User: The target is a DUF385 domain-containing protein from Actinomycetes: MLAVTHYRGADFLVSMLGPDASWVRDVEAAGGKAALRRQGRECPILLEEIPSEHRAQILRRYLAGAPGARPHLGLGPTAPLPEFHRIAPRHPVFRIHERPGSYVPRSARRDSRSEPRVAKTAVGS

The starting minibinder is: MKITFESDGIKYSADMELSKNSARLEGVIDQNGIEYTPAVIEVKKDKKGRIIKALFLMDPADPNDVDAKGVTIDLEQ

Model: All structures and binding outcomes here are computed, not measured in experiments.

User: What does I41A do, in the binder's fourth strand?

Model: It scores far below the starting design, which remains the parent. Ile41 rests against the target's Ala64 and Pro77 and forms a backbone hydrogen bond with its Arg70. With alanine, no reliable binding arrangement emerges, suggesting that this patch needs a larger hydrophobic side chain.

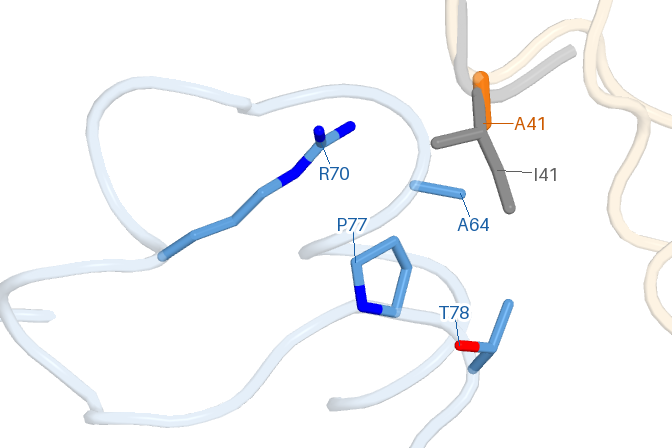
I41A on the parent's pose, with the old side chain gray, the new one orange, and target Ala64, Arg70, Pro77 and Thr78 blue. In every panel, a dashed line is a polar contact in that particular model; the text goes by what most predictions agree on, which may be fewer bonds.

User: What about D59E, in the fifth strand?

Model: Computed binding goes up, and this variant becomes the parent. Asp59 forms a salt bridge with target Arg61. Glu59 keeps it, adds bridges to target Arg8 and Arg60, and lies against target Tyr7, hydrogen-bonding to it. The extra methylene probably carries the negative charge farther into this arginine cluster. Elsewhere, binder Pro60 and Val66 gain backbone hydrogen bonds to target Arg8 and Arg60 respectively, and Val66 settles against target Leu81.

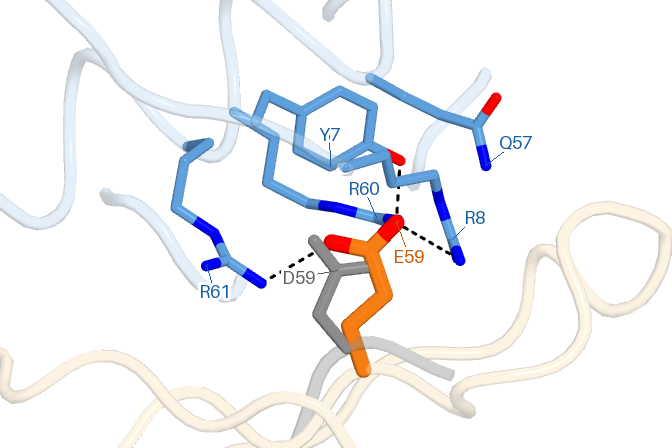
D59E with target Tyr7, Arg8, Gln57, Arg60 and Arg61.

User: How does the loop edit V66I fare?

Model: It is predicted to bind much more weakly, so valine stays. Val66 touches target Leu81 and makes a backbone hydrogen bond to target Arg60, while the variant has no dependable placement. Isoleucine is just one carbon larger, so space may be tight here.

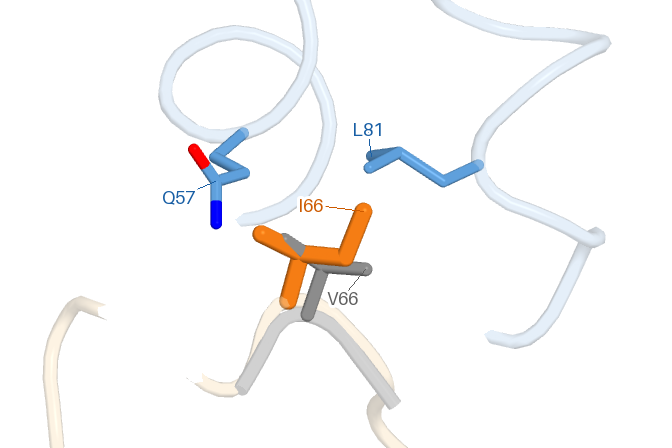
V66I beside target Gln57 and Leu81.

User: And A68M, in the same loop?

Model: It underperforms the parent in silico by a wide margin and is dropped. Ala68 sits against target Arg60, and with methionine the complex cannot be modelled convincingly. A long side chain may not fit where a methyl group does.

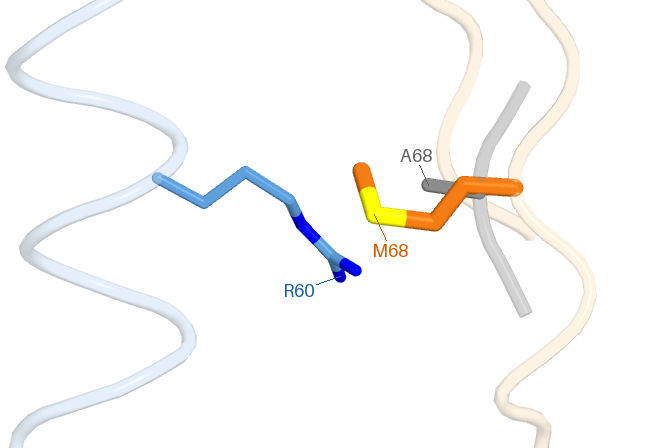
A68M overlaid on the parent's pose, near target Arg60.

User: What happens with L57Q, in the fifth strand?

Model: Computed binding falls sharply, and leucine is kept. Binder Leu57 leans on target Arg60, whereas the glutamine variant finds no clear docking position. Arginine has a hydrocarbon stem beneath its charged tip, which plausibly suits leucine better than a polar amide.

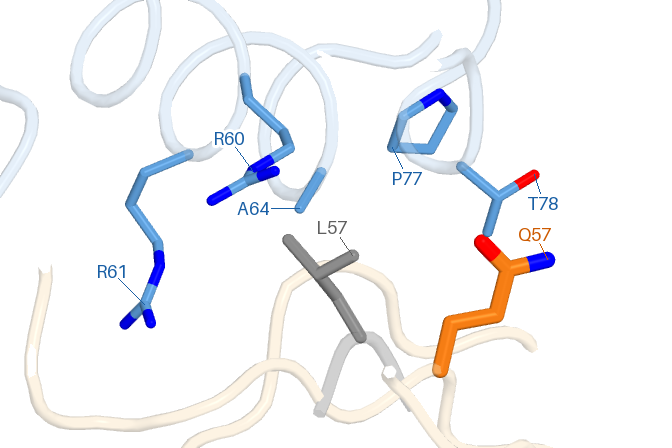
L57Q on the parent's pose, among target Arg60, Arg61, Ala64, Pro77 and Thr78.

User: What does E59P do?

Model: It scores far below the parent, so Glu59 remains. Proline cannot reproduce glutamate's hydrogen bond to target Tyr7 or its salt bridges to the target's arginines, and no trustworthy pose results. It also lacks a backbone amide hydrogen and may distort the strand.

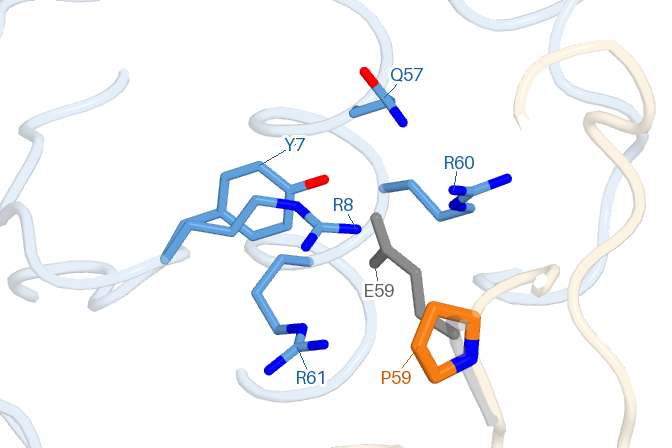
E59P on the parent's pose, with target Tyr7, Arg8, Gln57, Arg60 and Arg61.

User: How does the round with the loop edit D67S go?

Model: The variant is predicted to bind much more tightly and becomes the parent. Asp67 pairs with target Arg60 in the starting design but has no stable partner in the Glu59 parent, and Ser67 only grazes that arginine. Binder Leu57 gains contact with target Ala64, and binder Val66 with target Gln57, while Glu59 loses its bridge to target Arg8. Serine's own contacts don't explain so large a gain; perhaps it lets the loop settle differently.

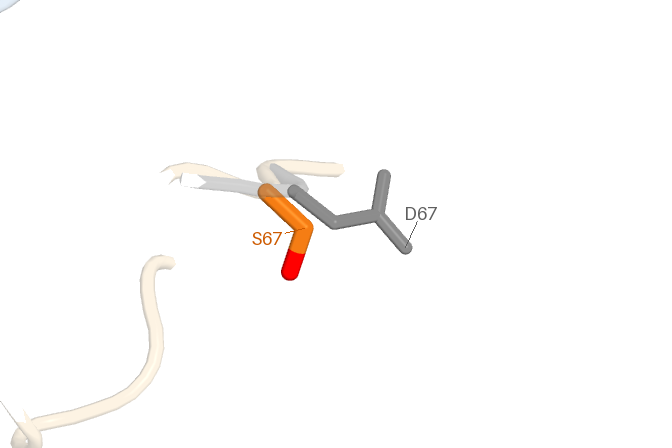
D67S, with no target residue near enough to draw.

User: And E76N, near the binder's C-terminus?

Model: Computed binding is essentially unchanged, and the parent keeps Glu76. Neither side chain engages the target consistently, which probably explains why removing the charge matters little.

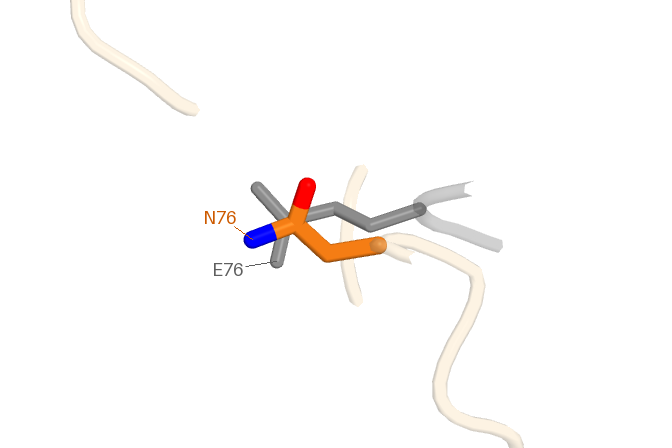
E76N, with no target residue within drawing range.

User: What about T37I, in the fourth strand?

Model: It outperforms the parent in silico and is carried forward. Thr37 makes both side-chain and backbone hydrogen bonds with target Arg61. Ile37 keeps the backbone bond and nestles against target Arg8 and Arg61, suggesting that covering their stems is worth more than the hydroxyl. Binder Pro38 adds a backbone hydrogen bond to target Arg61, Glu59 regains its bridge to target Arg8, and Leu57 trades target Ala64 for Thr78.

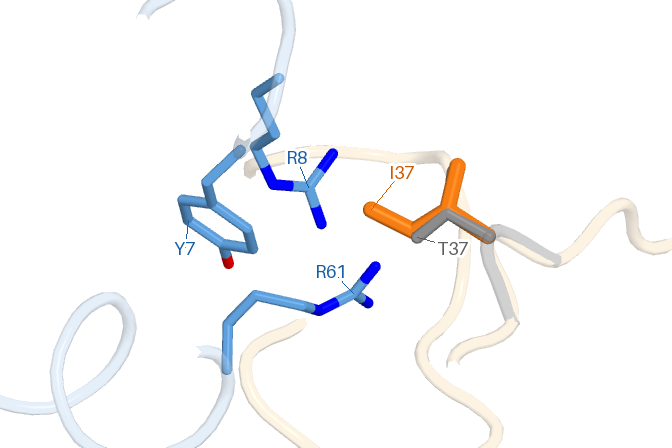
T37I, with the earlier binder laid onto the new pose beside target Tyr7, Arg8 and Arg61.

User: What comes of the loop edit A61G?

Model: It scores about level with the parent and is not adopted. Binder Ala61 and Gly61 both form a backbone hydrogen bond to target Arg8, so the methyl group appears dispensable. Added packing between binder Glu59 and target Arg60 brings no clear benefit.

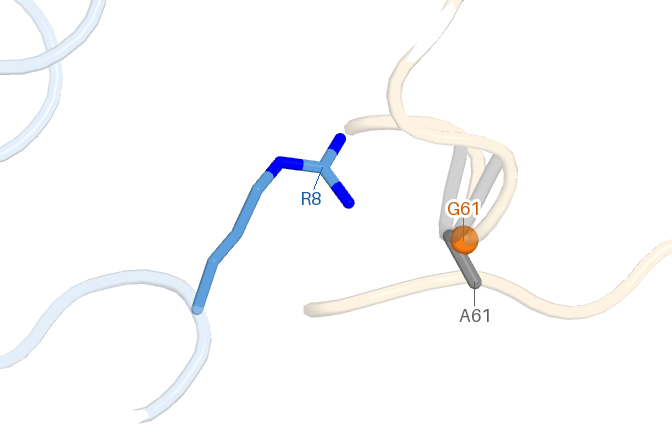
A61G next to target Arg8.

User: How does R24K do, in the third strand?

Model: Computed binding goes down, so Arg24 stays. The arginine has no lasting target contact, and lysine merely brushes the target's terminal Ser125. These contacts don't account for the decline.

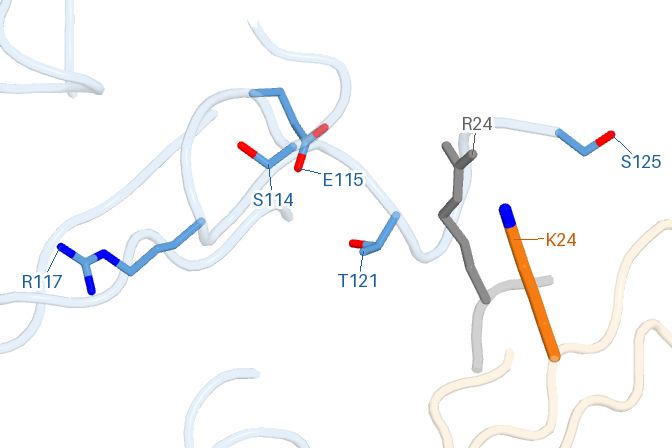
R24K with target Ser114, Glu115, Arg117, Thr121 and Ser125.

User: What does A68D do?

Model: It is predicted to bind far more weakly and is set aside. Ala68 lies against target Arg60, and although aspartate could in principle pair with arginine, the variant's placement is uncertain. Together with the methionine result, this suggests a spot too cramped for much beyond alanine.

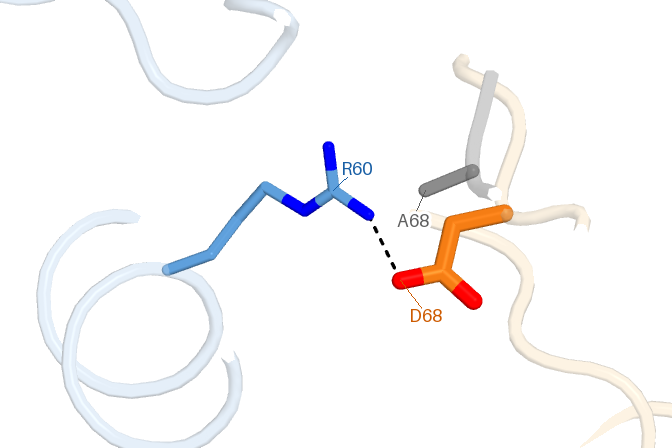
A68D beside target Arg60.

User: And V40S, in the fourth strand?

Model: It underperforms in silico, and the parent retains valine. Val40 only skims target Ala64. With serine the binder docks differently, and Ser40 lightly touches target Met1, Leu2 and Tyr62. Valine favors strand structure, so it may help by holding its neighbors Ala39 and Ile41 in place.

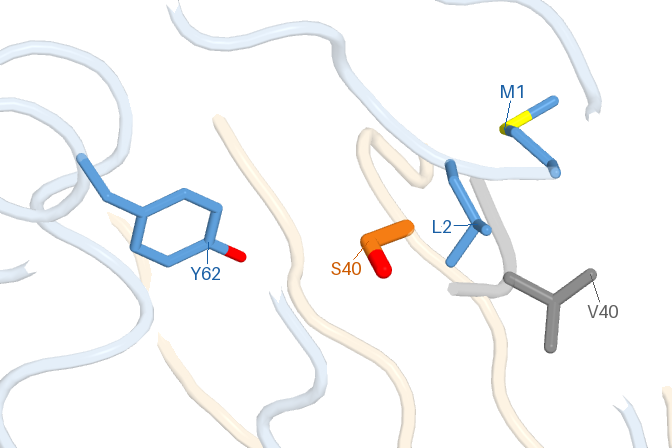
V40S, with the earlier binder superimposed on the new pose near target Met1, Leu2 and Tyr62.

User: How about the loop edit S22G?

Model: This round leaves computed binding about where it is, and Ser22 stays. Neither serine nor glycine holds a contact with the target, and any added flexibility seems unimportant.

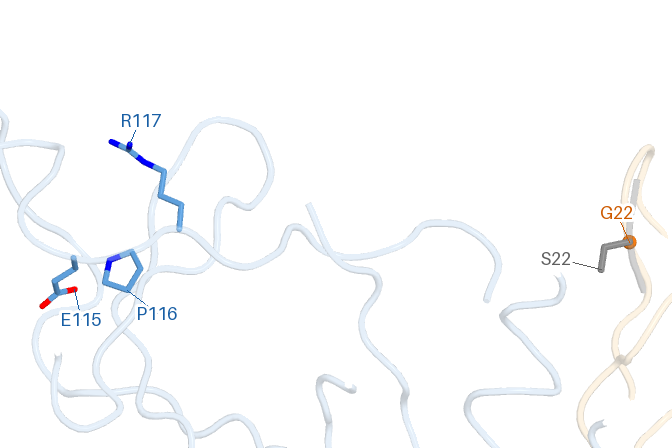
S22G with target Glu115, Pro116 and Arg117.

User: What happens with L57A?

Model: It scores far below the parent and is discarded. Binder Leu57 now rests on target Arg60 and Thr78, while the alanine variant yields no credible complex. Since glutamine also fares poorly, the position seems to need both bulk and nonpolar character.

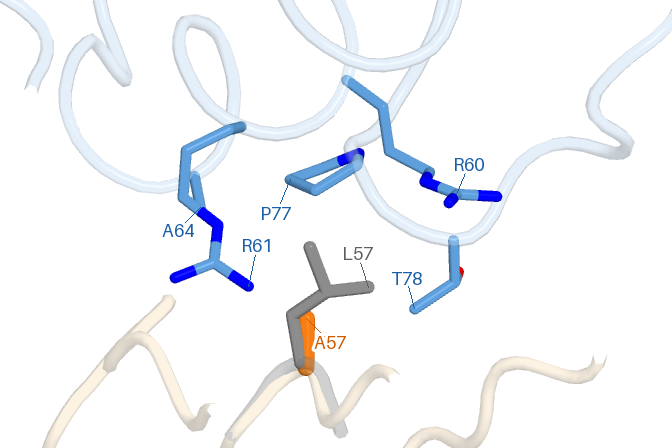
L57A on the parent's pose, with target Arg60, Arg61, Ala64, Pro77 and Thr78.

User: And A39L, in the fourth strand?

Model: Computed binding drops steeply, so alanine is retained. Ala39 tucks against target Arg61, and with leucine the binder has no well-defined position. The larger side chain probably crowds a strand that runs close to the target's helix.

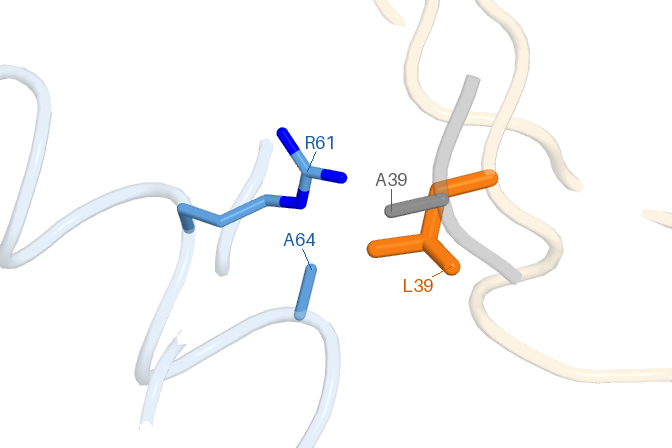
A39L beside target Arg61 and Ala64.

User: Which design comes out best overall?

Model: The one carrying D59E, D67S and T37I, which scores far above the start and has a confidently predicted interface: MKITFESDGIKYSADMELSKNSARLEGVIDQNGIEYIPAVIEVKKDKKGRIIKALFLMEPADPNDVSAKGVTIDLEQ

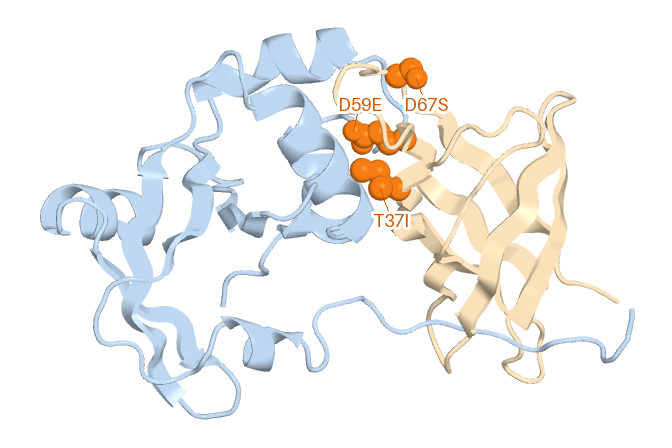
The whole final complex, with the target pale blue, the binder pale orange, and side chains that differ from the start as orange spheres.

User: What does this target want from a binder?

Model: The predictions favor meeting the target's Arg8, Arg60 and Arg61 with both charge and nonpolar packing. On the binder, that means glutamate at 59, in preference to aspartate or proline, and isoleucine over threonine at 37. Acidic residues don't help everywhere: serine is strongly preferred to aspartate at 67, as is alanine at 68.

They also favor sizeable hydrophobic side chains at binder positions 41 and 57, with isoleucine against target Pro77 and leucine against target Arg60 and Thr78. Binder Val66 suits target Gln57 and Leu81, and small alanines suit binder positions 39 and 68. Backbone hydrogen bonds at binder positions 37, 38, 41, 60, 61 and 66 complete the modelled interface.

The predictions argue against enlarging binder residues 39, 66 or 68, shrinking 41 or 57, or making 40 or 57 polar.